User: The target is a bacterial Nudix hydrolase domain-containing protein: MSFCYKYPRPAVTVDALVFSTDKKVLLIKRKNPPFEGLWALPGGFLNIDETLESAVARELFEETGIKNIDLKQFKTFGDINRDPRHRTLTVTFIGIINNSNDYLPTANDDASESNWFDFEDLPNLAFDHSKIIMEAILKIRI
The starting binder is a nanobody: DVQLQASGGGSVQAGGSLRLSCVASQNSFSNYVMGWYRQVPGSQRERVALILGDIQYYAGSVEGRFTISRDNAKNSIYLQMNNLKPEDSAVYYCRAFGQLVYWGQGTQVTVSS
Where do they meet?

Expert: All structures and binding effects here are computed, not measured. The site centres on a target helix bearing Met134, Glu135, Leu138 and Lys139, covered by binder Val33, Leu50, Leu52, Ile55 and Phe97. In the target's neighbouring loops, Glu120 forms a salt bridge with binder Arg47, and the Arg82 backbone hydrogen-bonds to binder Gln99. Each binder mutant is built on and compared with the incumbent, the best design so far.

User: What does p.Gln99Val do?

Expert: It is predicted to impair binding. This CDR3 glutamine bonds to the backbone of target Arg82, whereas valine only grazes target Phe127 and Asp128. Although binder Phe97 gains contact with target Ser130, that apparently cannot offset losing a long, polar side chain.

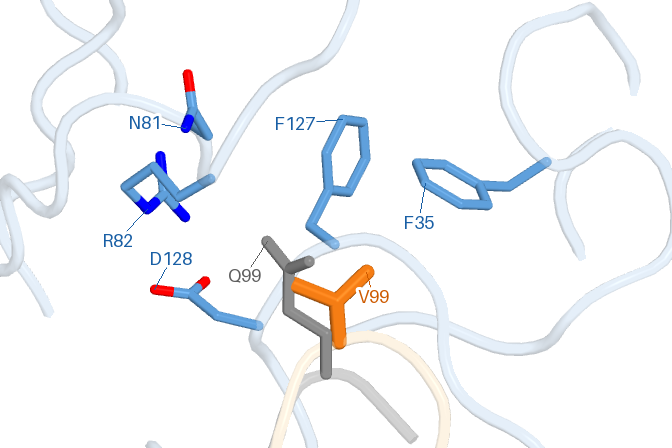
The p.Gln99Val replacement, old side chain gray and new orange, with target residues including Arg82, Phe127 and Asp128 in blue. In every panel, a dashed line is a polar contact in that particular model; a bond that most other predictions lack is treated as absent in the text.

User: And p.Val33Lys?

Expert: This mutant underperforms badly in silico. Valine in CDR1 rests against target Met134 and Glu135; with lysine, the binder cannot be placed reliably. A long, charged side chain may not fit, even with a glutamate nearby.

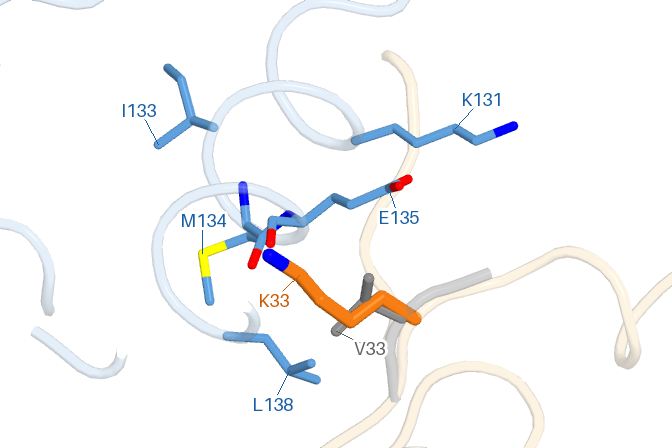
The p.Val33Lys mutant laid onto the incumbent's pose, with target Met134, Glu135 and Leu138.

User: How does p.Phe97Leu fare?

Expert: It is predicted to impair binding greatly. The CDR3 ring lies against target Met134, and leucine yields no dependable model of the complex. Aromatic rings pair well with methionine sulfur, so hydrophobicity alone may be insufficient.

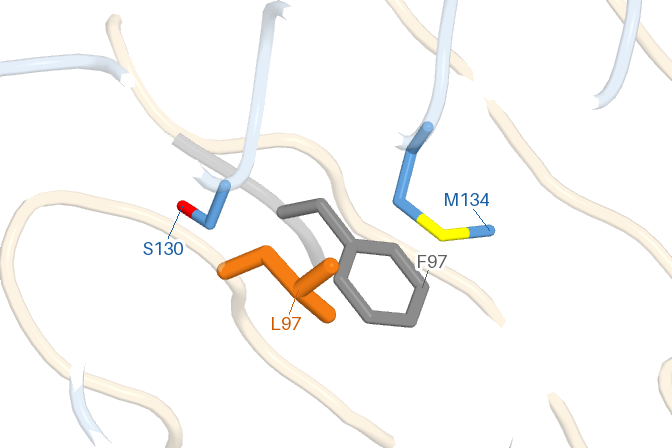
The p.Phe97Leu replacement beside target Ser130 and Met134.

User: What about p.Gly98Ala?

Expert: It strongly underperforms in silico. The CDR3 glycine just brushes target Ser130 and Lys131, and adding a methyl group leaves the binding mode uncertain. Perhaps space is tight, or the loop needs glycine's backbone freedom.

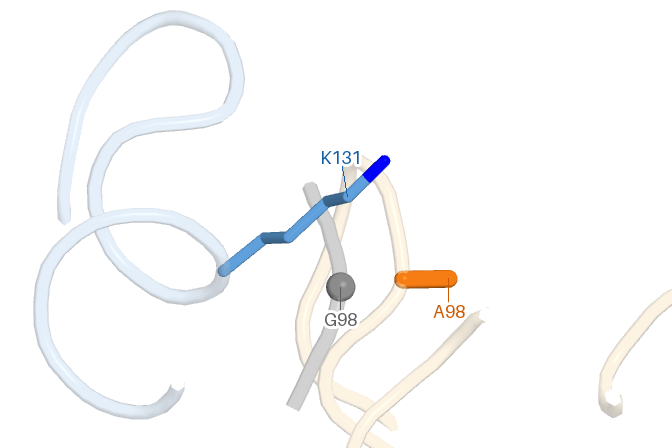
The p.Gly98Ala replacement beside target Lys131.

User: What happens with p.Ile55Gln?

Expert: It is predicted to improve binding greatly, and this mutant becomes the incumbent. Isoleucine in CDR2 contacts target Leu138 and Lys139; glutamine keeps only Lys139. Elsewhere, the backbone of binder Asn31 gains a hydrogen bond to target Lys131. A neutral, polar side chain may suit the lysine's surroundings and let the binder settle differently.

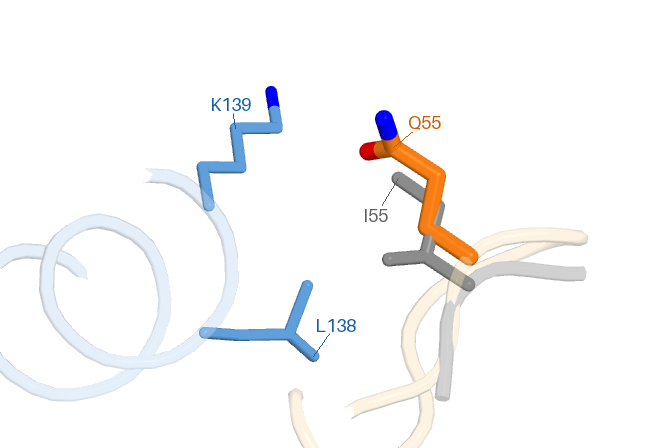
The p.Ile55Gln replacement with target Leu138 and Lys139.

User: And p.Phe97Met?

Expert: In silico, it underperforms the new incumbent by a wide margin. Methionine still meets target Met134, but binder Gln99 loses its hydrogen bonds to the backbones of target Asn81 and Arg82 and leans on target Phe127. The ring may therefore help position CDR3.

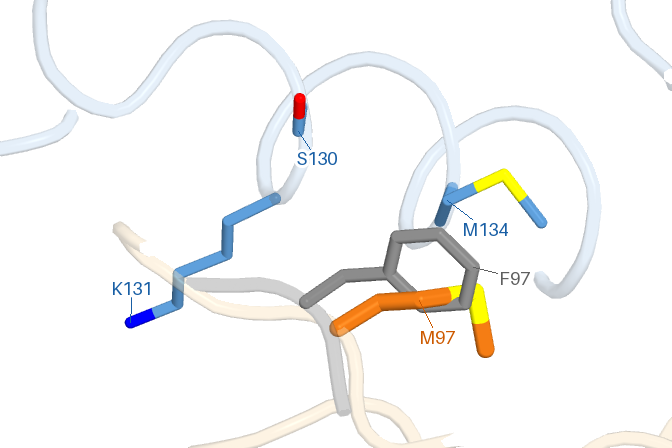
The p.Phe97Met replacement with target Ser130, Lys131 and Met134.

User: What does p.Val33Leu do?

Expert: It is predicted to impair binding severely. Valine's fit against target Met134 and Glu135 gives way to an uncertain complex. Since leucine is uncharged yet shares lysine's fate, size or shape is the likelier constraint.

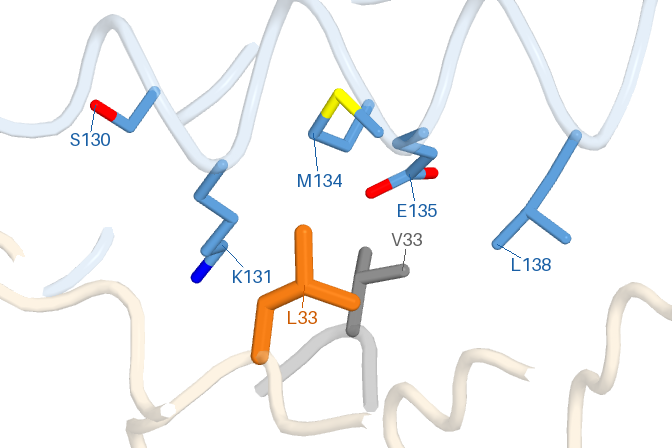
The p.Val33Leu replacement near target Met134, Glu135 and Leu138.

User: How about p.Leu50Ile?

Expert: The mutant underperforms sharply in silico. Both isomers contact target Met134 and Leu138 from CDR2. However, target Leu138 trades binder Tyr57 for binder Gln55, and binder Gln99 loses its bonds to target Asn81 and Arg82. Branching closer to the backbone may shift the wider interface.

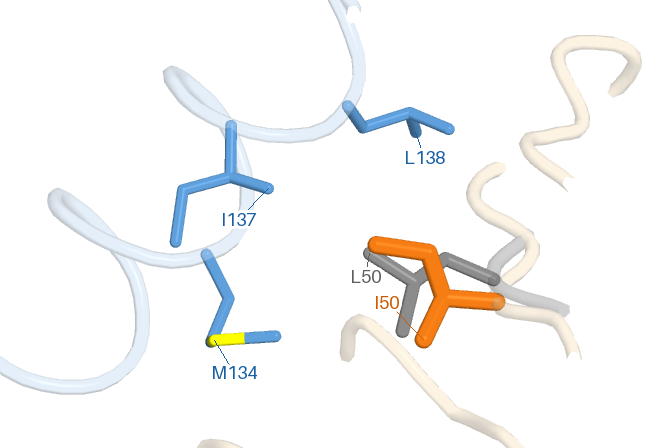
The p.Leu50Ile replacement with target Met134, Ile137 and Leu138.

User: And p.Asn31Lys?

Expert: This CDR1 replacement is predicted to impair binding greatly. The backbone hydrogen bond to target Lys131 dwindles to a glancing contact, while binder Gln55 picks up target Leu138. Repulsion between the two lysines is a plausible cause.

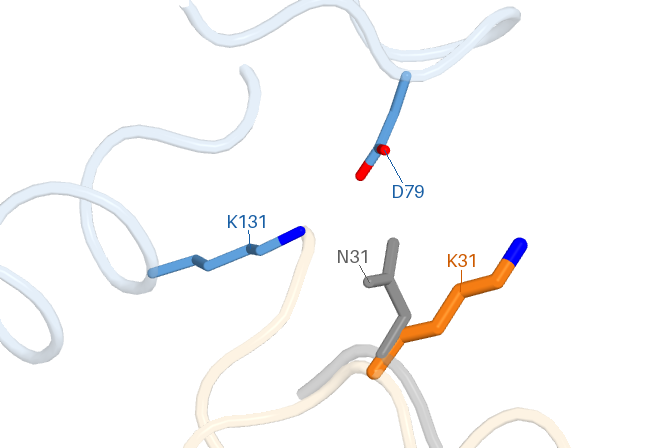
The p.Asn31Lys replacement with target Asp79 and Lys131.

User: What comes of p.Gln55Trp?

Expert: It underperforms heavily in silico. Tryptophan touches target Leu138 as well as Lys139, much as isoleucine does. Extra hydrophobic contact appears to be no advantage here.

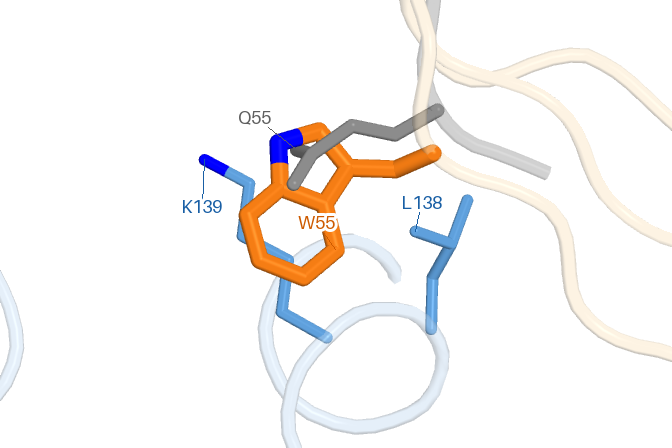
The p.Gln55Trp replacement beside target Leu138 and Lys139.

User: And p.Gln55Arg?

Expert: Arginine is predicted to impair binding, so glutamine stays. It too adds target Leu138 to the Lys139 contact. Its length, and its positive charge beside that lysine, may both count against it.

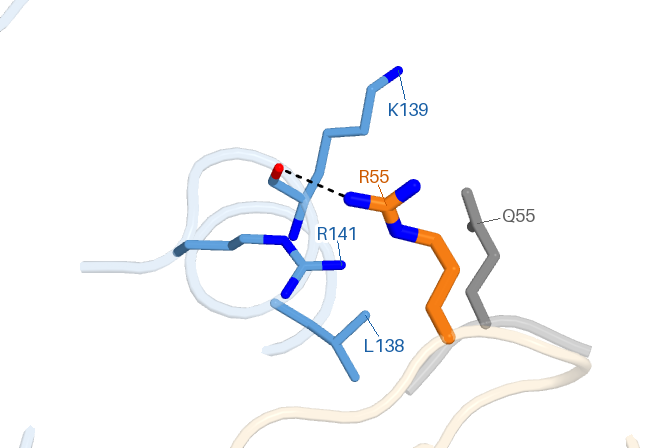
The p.Gln55Arg replacement with target Leu138, Lys139 and Arg141.

User: What does p.Val101Thr do?

Expert: The mutant greatly underperforms in silico. Valine in CDR3 scarcely reaches target Ser130; threonine hydrogen-bonds to it, while binder Gln99 loses its bond to target Arg82. That exchange does not readily explain so large an effect.

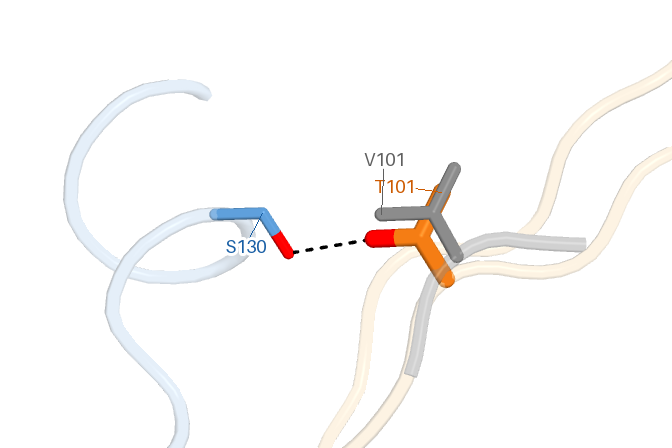
The p.Val101Thr replacement beside target Ser130.

User: How does p.Gly98Val fare?

Expert: It is predicted to impair binding severely. In the incumbent, glycine skims target Asp128, Ser130 and Lys131, while valine gives no trustworthy arrangement. As with alanine, crowding or loop strain could be responsible.

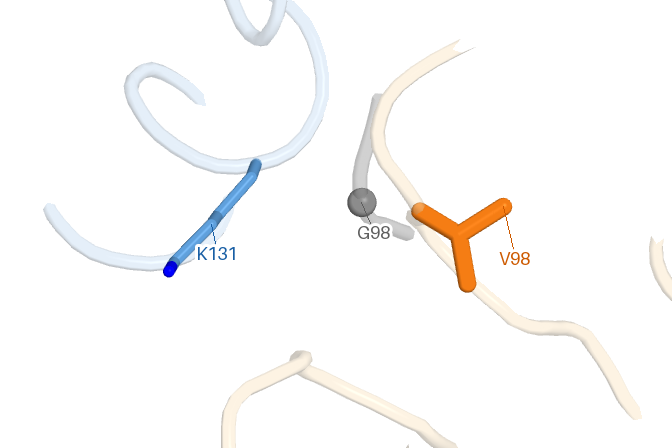
The p.Gly98Val replacement beside target Lys131.

User: And p.Gly98Phe?

Expert: It also underperforms badly in silico. Glycine's light contacts give way to a complex that cannot be modelled with confidence. Small, branched and aromatic replacements all suffer, suggesting that this position tolerates no side chain.

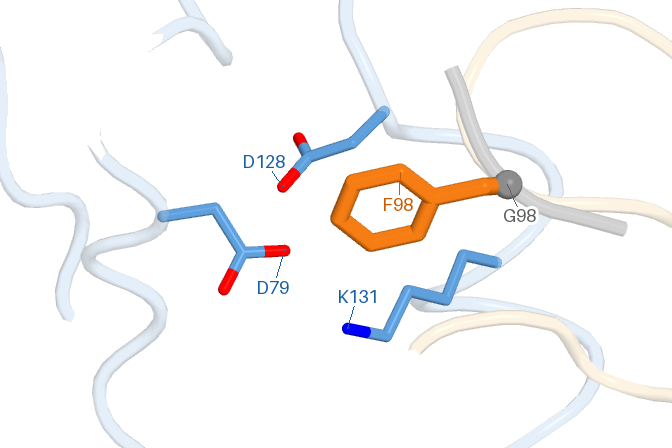
The p.Gly98Phe mutant laid onto the incumbent's pose, with target Asp79, Asp128 and Lys131.

User: What about p.Val101Gln?

Expert: It outperforms the incumbent in silico and takes its place. Where valine only grazes target Ser130, glutamine rests against it and hydrogen-bonds to the backbone of target Pro123. The backbone of binder Gly98 also gains a bond to target Ser130, although binder Gln99 loses its bond to target Arg82. Threonine incurs the same loss, so glutamine's longer reach may make the difference.

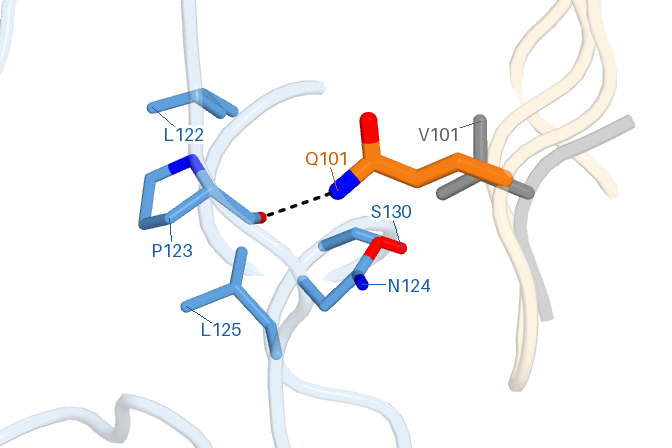
The p.Val101Gln replacement with target Pro123, Asn124, Leu125 and Ser130.

User: What does p.Gln99Val do in this incumbent?

Expert: Once again it is predicted to impair binding. Glutamine now bonds to the backbone of target Asn81, and valine merely brushes target Phe127 and Asp128. A polar link to that loop seems useful in both backgrounds.

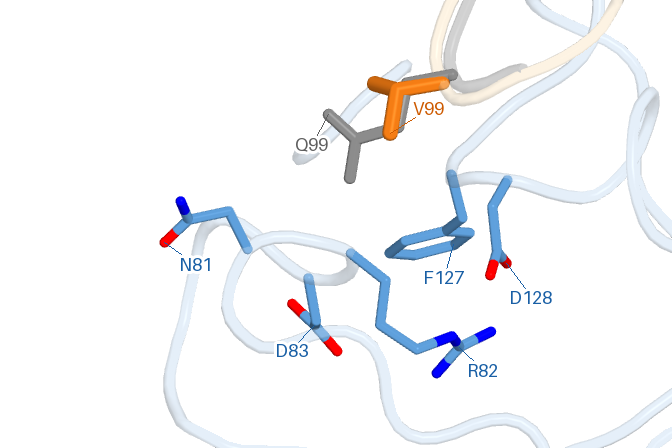
The p.Gln99Val replacement with target Asn81, Arg82, Phe127 and Asp128.

User: Which design is best overall?

Expert: The p.Ile55Gln/p.Val101Gln mutant, which far outperforms the start in silico and has a confidently predicted interface: DVQLQASGGGSVQAGGSLRLSCVASQNSFSNYVMGWYRQVPGSQRERVALILGDQQYYAGSVEGRFTISRDNAKNSIYLQMNNLKPEDSAVYYCRAFGQLQYWGQGTQVTVSS

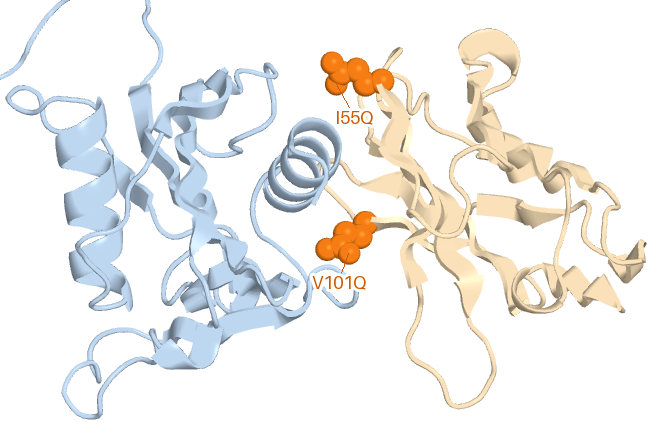
The final complex, target pale blue and binder pale orange, with binder Gln55 and Gln101 side chains as orange spheres.

User: What does this target want from a binder?

Expert: The predictions favor a closely fitted hydrophobic patch over target Met134, Glu135 and Leu138: compact valine at binder position 33, leucine at 50 and an aromatic ring at 97. Around it, they favor neutral glutamines, at 55 against target Lys139 and at 99 and 101 reaching the backbones of target Asn81 and Pro123. Binder Asn31 and Gly98 add backbone hydrogen bonds to the helix. Binder Arg47, Leu52, Gln56 and Tyr57 also make contacts, but no mutant tests their importance.

On the binder, the predictions argue against side chains at 98, longer ones at 33, short branched ones at 99 or 101, hydrophobic bulk at 55 and positive charge at 31 or 55, beside target lysines. Within the central patch, they disfavor even conservative replacements.